Shaping a nanobody against a nuclear transport factor 2 family protein

The binder covers an alanine-rich helix on the target, together with neighbouring strands and loops bearing aromatic, aliphatic and acidic side chains. The target is a nuclear transport factor 2 family protein from Rhodobacterales. All structures and binding outcomes here are predictions, with no experiments behind them.

Target sequence: MTHPLPAPIAGYIEEDNAGGDTARWFAEDAEVRDEGSTHEGREAIATWKRAAHAAYDYRSAVTGVEPGAAEGQLIVTCHVTGSFPGGEVMLRYRFTLDDGLIARLEIAP

Starting nanobody: EVQLVESGGGLVQTGDSLRLSCAASGSLSSFDISAWFRQAPGKQRELVARVRLGGVPDYADFAKVRFTISRDTAKQTVYLQMSSLRPEDTAVYYCAVFRSFSVYWGQGTQVTVSS

Modelled complex:
């Protein structure tokens, strides 16, 4: 079953694939948790995405969307391809939305 | 969790050389990319150089002639050798390592190049 992507999630993925400004889709005090790294606030999130794009050439394709366990949470599964070891990976993006923006993003395989 | 500590920054004159060091508290071989970034006042942090584990280095256009990145995995240290420095190289230089799209930053070391 496919859930529609809320605008901030769709916008984030589109901007991330374009190498554009992803921070606008996050709440001012949002956080991203990724493999034990935490990035708090829009400035840190923007720095993280620019560094990731400088280090890797990659693209994400959404392959699944399902509701998360918590209120306001969606789990988006992405097939990520690029210039990293193995050339591809499946990642689960656990988004928590608040007031039309991303309040938290947790990324794991 | 890795800790990265940069050193070797300072005030130098145009044309000088400078070597930056980045000491890691853990094994660099557990990360797929080691890199140097820089951030000048009022600008976004930008890549200077990167090196993949077991690979050849890659450089930003402004750095490819004048800068050399290297790794010493026995000493858990990443280096940036800078030569022919120019005032526009003035920035805080950050060591970074990457694993699975996660970036881990050092605190940065200031490099200031006077004319």
């Amino acid at each position: 079953m496919t859930h529609p992507l809320p605008a901030p999630i769709a916008g984030y993925i589109e901007e991330d694939n374009a190498g554009g400004d992803t921070a606008r889709w996050f709440a001012e005090d949002a956080e991203v948790r990724d493999e034990g790294s935490t990035h708090e606030g829009r400035e840190a999130i923007a720095t993280w995405k620019r560094a990731a794009h400088a280090a890797y050439d990659y693209r994400s394709a959404v392959t699944g969307v399902e509701p998360g366990a918590a209120e306001g949470q969606l789990i988006v599964t992405c097939h990520v391809t690029g210039s990293f070891p193995g050339g591809e990976v499946m990642l689960r993006y656990r988004f928590t939305l608040d007031d039309g923006l991303i309040a938290r993003l947790e990324i794991a395989p | 969790e890795v800790q990265l500590v940069e050193s070797g920054g300072g005030l130098v004159q145009t044309g000088d050389s400078l070597r930056l060091s980045c000491a890691a508290s853990g094994s660099l071989s557990s990360f797929d990319i080691s890199a140097w970034f820089r951030q000048a006042p009022g600008k976004q942090r930008e890549l200077v150089a990167r090196v993949r584990l077991g690979g050849v280095p890659d450089y930003a256009d402004f750095a490819k002639v004048r800068f050399t990145i290297s790794r010493d995995t026995a000493k858990q240290t990443v280096y940036l050798q800078m030569s022919s420095l120019r005032p526009e190289d003035t920035a805080v230089y950050y060591c970074a390592v990457f694993r699975s799209f996660s970036v881990y930053w050092g605190q940065g070391t200031q490099v200031t190049v006077s004319s």

Numbering runs sequentially along each chain, without an antibody scheme. Every substitution is in the binder, and each candidate is built on and compared with the running best, initially the starting nanobody.

Q: Ser100, in CDR3, only grazes target Tyr56. Does Ser100→Trp reduce affinity?

A: No, predicted affinity is about level, so the running best stays. Trp100 packs on target Val89 and Pro109 and its backbone hydrogen-bonds to Tyr56, without evident benefit.

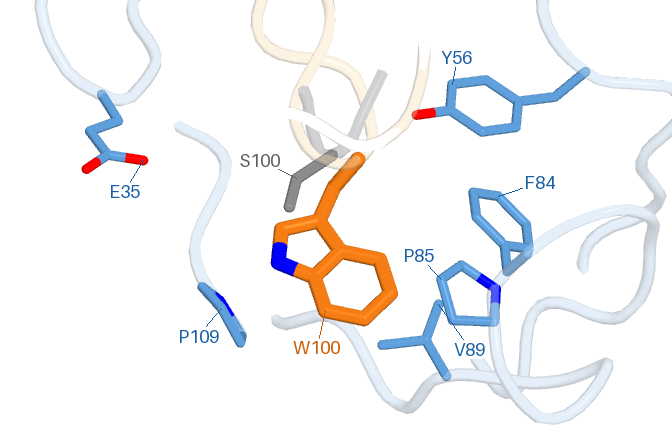
Ser100→Trp near target Tyr56, Val89 and Pro109, with the old side chain gray, the new one orange and target residues blue. The close-ups each come from a single predicted structure, whose polar contacts are dashed; the text goes by what most predictions agree on, which may be fewer bonds.

Q: Ile33, in CDR1, touches target Ala55 and Tyr56; Phe98, in CDR3, touches both plus Ala51. How is binding affected by Ile33→Phe + Phe98→Ile?

A: Very negatively, the prediction says. No reliable binding arrangement emerges, and neither substitution can be singled out.

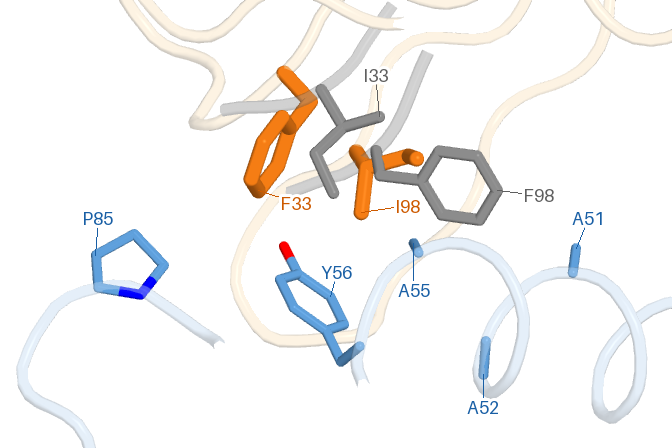
Ile33→Phe + Phe98→Ile near target Ala51, Ala55 and Tyr56.

Q: Arg50, in CDR2, hydrogen-bonds to the backbone of target Ala54 and Ala55, and Ser100 skims Tyr56. Is Arg50→Ile + Ser100→Leu bad news for binding?

A: No, good news: predicted binding rises, and this becomes the running best. Ile50 rests on target Ala55, while Leu100 packs on Phe84 and Val89 and bonds through its backbone to Tyr56. Both plausibly suit these nonpolar surfaces, though their contributions cannot be separated.

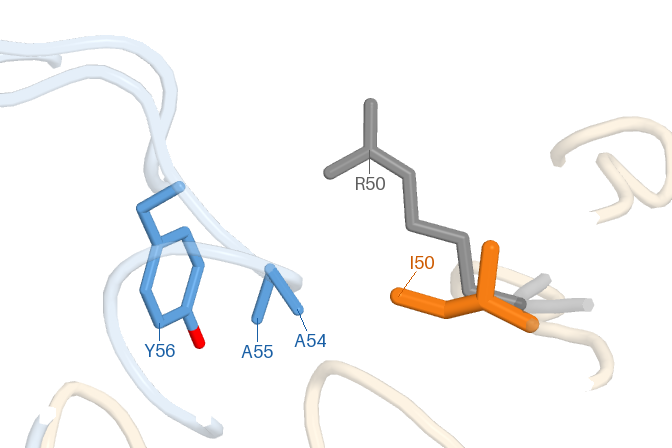
Arg50→Ile near target Ala54, Ala55 and Tyr56.

Q: Asp32, in CDR1, hydrogen-bonds to target Tyr56. Phe101, in CDR3, nestles among target Tyr56, Tyr58, Val80, Phe84 and Leu91. What is Asp32→Met + Phe101→Asn likely to do to binding?

A: Likely diminish it greatly. The model finds no convincing complex. Losing a hydrogen bond, putting an amide in a hydrophobic pocket, or both could be responsible.

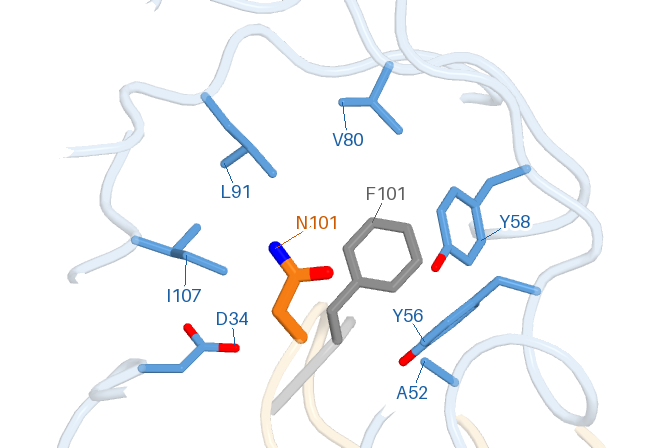
Phe101→Asn near target Tyr58, Val80 and Leu91.

Q: Arg52, in CDR2, hydrogen-bonds to the backbone of target Ala55, and Phe101 fills its pocket. How does Arg52→Phe + Phe101→Leu bind compared with the running best?

A: More weakly, by prediction. Phe52 hardly reaches the target, and Leu101 packs only on target Tyr56 and Tyr58. Either loss may matter.

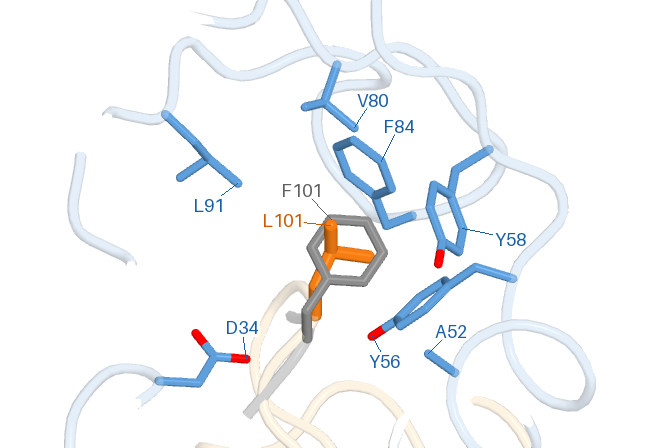
Phe101→Leu near target Tyr56, Tyr58 and Leu91.

Q: Phe98 lies on target Ala51 and Ala55, and Phe101 occupies the pocket. Does Phe98→Trp + Phe101→Tyr reduce affinity?

A: Yes, computed affinity falls. Trp98 adds target Tyr56, but Tyr101 shifts toward Ile107 and Pro109, and binder Ser102 loses its hydrogen bonds to target Asp34. The larger side chains may displace the loop.

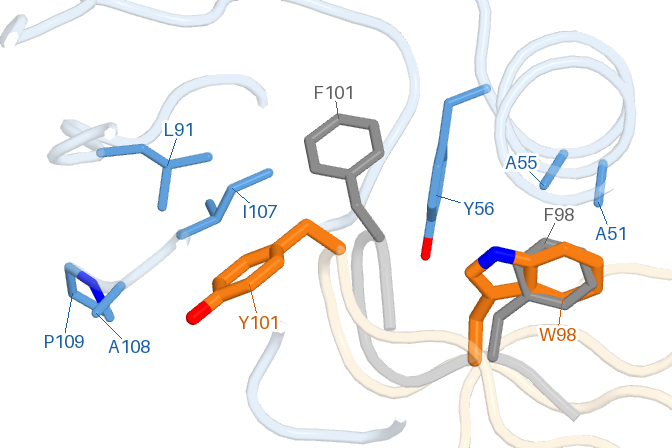
Phe98→Trp + Phe101→Tyr near target Ala55, Leu91, Ile107 and Pro109.

Q: With Phe98 on those same target alanines, how is binding affected by Phe98→Trp alone?

A: Negatively, in the model. Trp98 keeps both alanines, but binder Phe101 and Val103 lose contact with target Trp48. The bulkier ring probably pushes CDR3 off the helix.

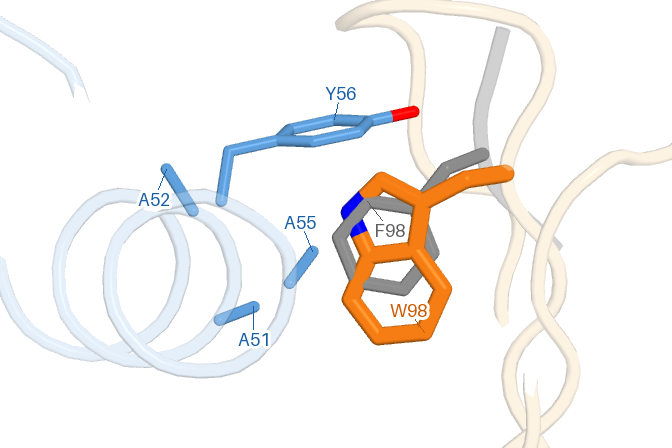
Phe98→Trp near target Ala51 and Ala55.

Q: Arg52 bonds to the backbone of target Ala55, and Phe101 reaches Tyr58 and Val80 in the pocket. Is Arg52→Lys + Phe101→Trp bad news for binding?

A: Yes, predicted binding suffers. Lys52 loses the hydrogen bond, and Trp101 packs only on target Leu91, perhaps being too large to enter properly.

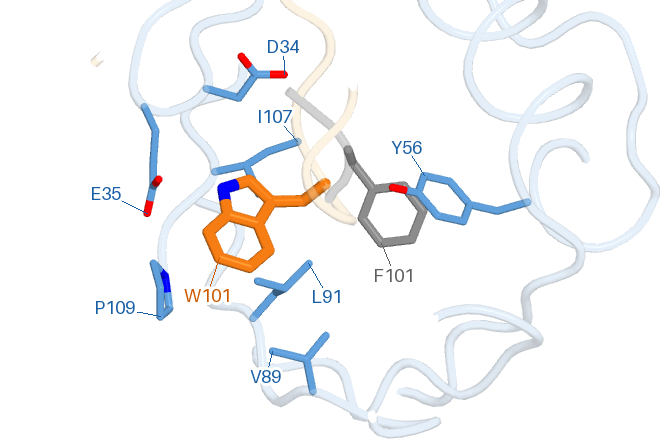
Phe101→Trp near target Val89, Leu91 and Ile107.

Q: Phe98 still covers target Ala51 and Ala55. What is Phe98→Leu likely to do to binding?

A: Likely enhance it greatly, making this the running best. Leu98 packs on target Ala51 and Tyr56. Binder Asp32 and Leu100 also gain packing on Tyr56, and binder Arg99 forms a salt bridge with target Glu35, although Phe101 lets go of Tyr56 and Phe84. A smaller hydrophobic side chain seemingly lets the loop settle better.

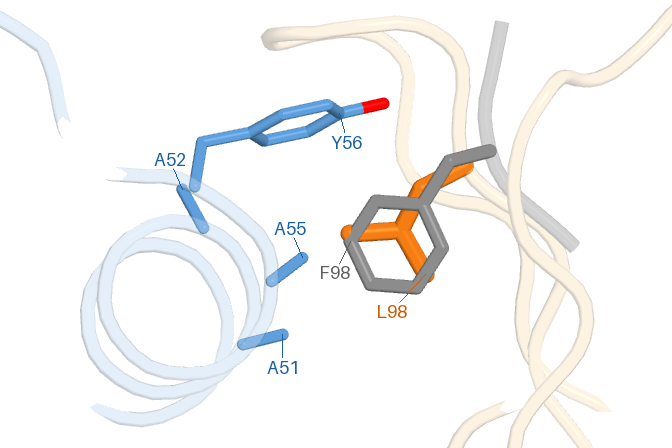
Phe98→Leu near target Ala51, Ala55 and Tyr56.

Q: Ile33 touches target Ala55 and Tyr56, while Ser102, in CDR3, hydrogen-bonds to target Asp34 and Glu35. How does Ile33→Val + Ser102→Leu bind compared with the running best?

A: More tightly, by prediction, so both carry forward in the new running best. Val33 keeps the same partners. Leu102 packs along both acidic residues, its backbone bonding to target Asp34, and the backbone of binder Val103 bonds to target Ser37. Better backbone pairing may help, but neither substitution is tested alone.

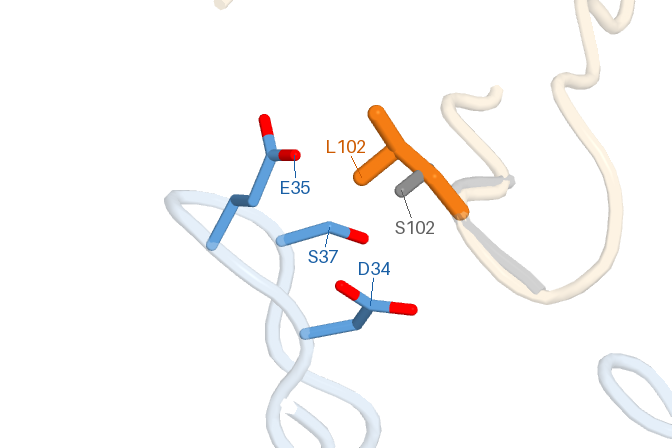
Ser102→Leu near target Asp34, Glu35 and Ser37.

Q: Phe101 now contacts target Ala52, Tyr58, Val80, Leu91 and Ile107, and Leu102 lies along Asp34 and Glu35. Does Phe101→Trp + Leu102→Phe reduce affinity?

A: Yes, predicted affinity drops sharply. Phe102 keeps the packing but loses the backbone bond. Trp101 packs only on target Val89 and Leu91, again suggesting a poor fit.

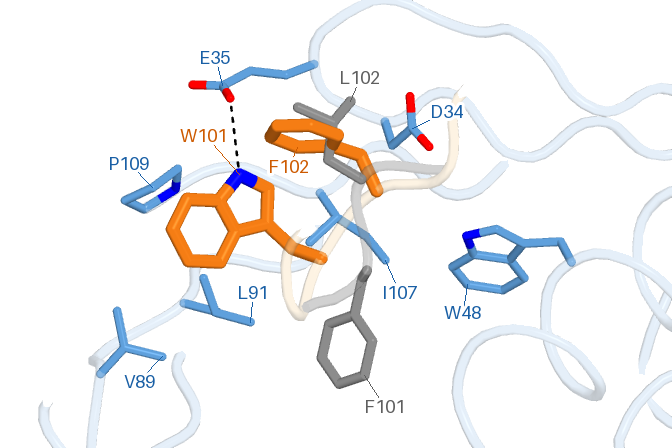
Phe101→Trp + Leu102→Phe near target Asp34, Glu35, Val89 and Leu91.

Q: Phe101 spans the pocket from target Ala52 to Ile107. How is binding affected by Phe101→Leu alone?

A: Very negatively, as modelled. Leu101 retains a backbone bond to target Trp48 but packs only on Tyr58. Hydrophobicity apparently is not enough without the ring's reach and shape.

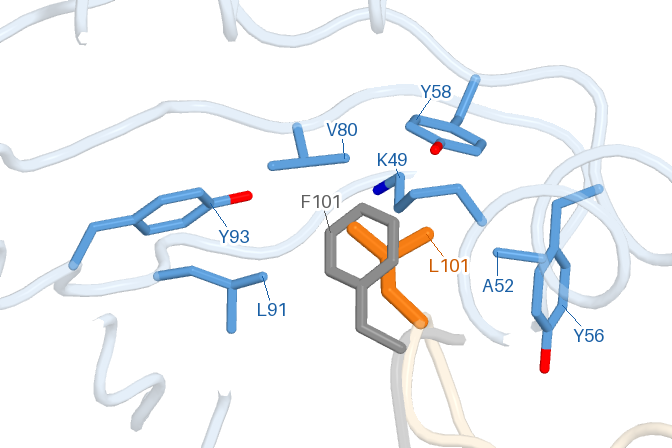
Phe101→Leu near target Tyr58, Val80 and Leu91.

Q: Leu100 packs on target Tyr56 and Phe84, beside Phe101 in the pocket. Is Leu100→Ser + Phe101→Asn bad news for binding?

A: Yes, predicted binding suffers badly. Ser100 keeps only its backbone bond, and Asn101 hydrogen-bonds to target Tyr93, which seems poor compensation for the packing lost at both positions.

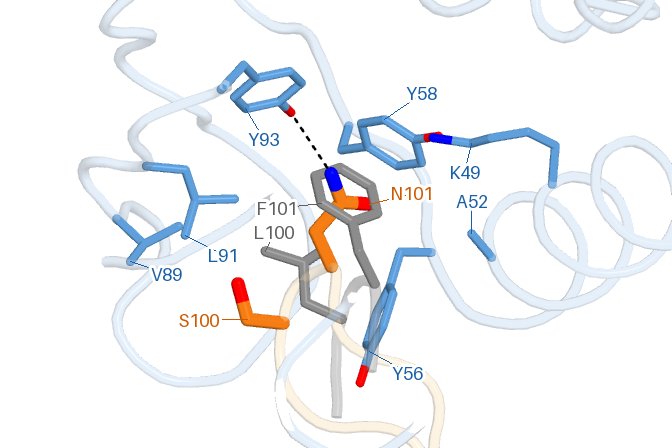
Leu100→Ser + Phe101→Asn near target Tyr56, Tyr58 and Tyr93.

Q: Phe101 touches target Tyr58, Val80 and Leu91, among others. What is Phe101→Val likely to do to binding?

A: Likely diminish it greatly. Only the backbone bond to target Trp48 survives, presumably because valine is too short to reach the pocket walls.

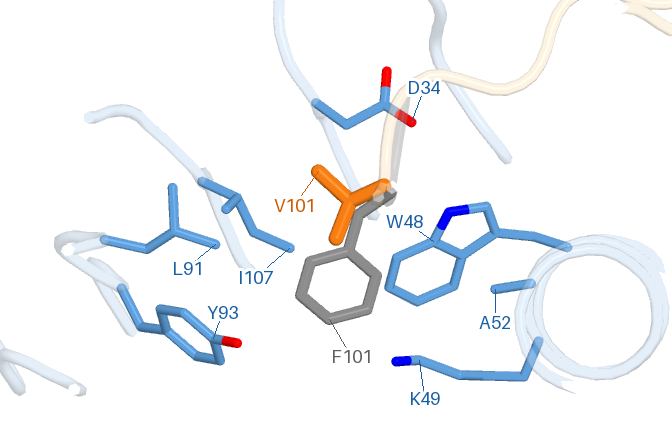
Phe101→Val near target Trp48, Ala52 and Leu91.

Q: Leu98 packs on target Ala51 and Tyr56, with a backbone bond to the latter. How does Leu98→Gly bind compared with the running best?

A: Far more weakly, by prediction, with no dependable complex. Glycine removes the packing and may leave the loop too flexible.

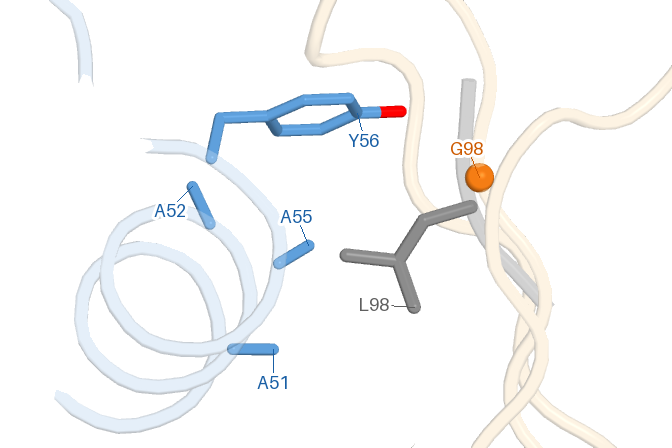
Leu98→Gly near target Ala51, Ala55 and Tyr56.

Q: Ile50 touches target Ala55, and Val103, in CDR3, packs on target Trp48. Does Ile50→Leu + Val103→Ile reduce affinity?

A: No, computed affinity is much the same, and the running best stays. Leu50 keeps target Ala55, while Ile103 adds Ala51 and Ala52. These conservative changes appear tolerated together, though the extra contacts bring no clear gain.

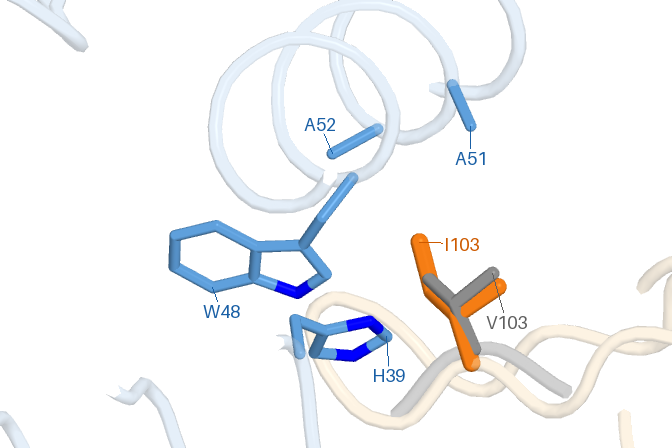
Val103→Ile near target Trp48, Ala51 and Ala52.

Q: Leu100 sits against target Tyr56 and Phe84. How is binding affected by Leu100→Arg?

A: Very negatively, in the prediction. Arg100 packs on target Phe84 and Val89 but no longer on Tyr56, and binder Leu98 and Phe101 lose contact points too. A charge in this nonpolar patch probably unsettles the loop.

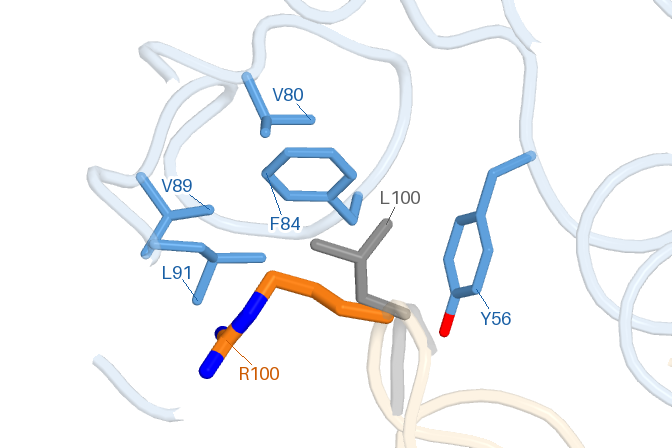
Leu100→Arg near target Tyr56, Phe84 and Val89.

Q: Leu98 holds target Ala51 and Tyr56, and Phe101 fills the pocket. Is Leu98→Pro + Phe101→Arg bad news for binding?

A: Yes, modelled binding falls steeply. Pro98 loses target Tyr56, and Arg101 forms a salt bridge with Asp34 while leaving Tyr58 and Val80. The ion pair seemingly cannot offset those losses.

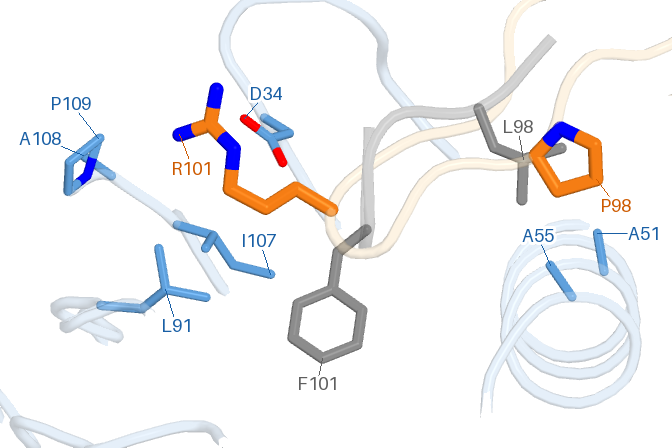
Leu98→Pro + Phe101→Arg near target Asp34, Ala51 and Leu91.

The best design overall carries Ile33→Val + Arg50→Ile + Phe98→Leu + Ser100→Leu + Ser102→Leu. It is predicted to bind far better than the start, with a confidently modelled interface.

Final nanobody: EVQLVESGGGLVQTGDSLRLSCAASGSLSSFDVSAWFRQAPGKQRELVAIVRLGGVPDYADFAKVRFTISRDTAKQTVYLQMSSLRPEDTAVYYCAVLRLFLVYWGQGTQVTVSS

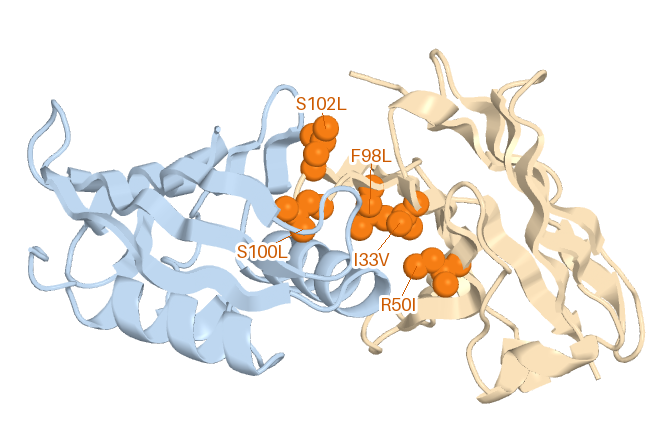
The final complex, with the target pale blue, the binder pale orange and side chains that differ from the start as orange spheres.

The predictions favor an interface carried by a hydrophobic CDR3. Binder position 101 wants phenylalanine in the pocket of target Ala52, Tyr58, Val80, Leu91 and Ile107; every candidate replacing it fares worse. Position 98 prefers leucine against target Ala51 and Tyr56, with aromatic rings apparently too bulky and glycine too small. Leucine also suits position 100, beside target Tyr56 and Phe84.

Around this core, the favored design pairs the backbone of Leu102 and Val103 with target Asp34 and Ser37, and sets aliphatic residues at 33 and 50 on target Ala55. It keeps polar links from Asp32, Arg52 and Arg99 to target Tyr56, Ala55 and Glu35 respectively, although their individual worth is untested. The predictions argue against arginine at 100, and against trading the close fit at 98 and 101 for extra bulk or a new polar contact.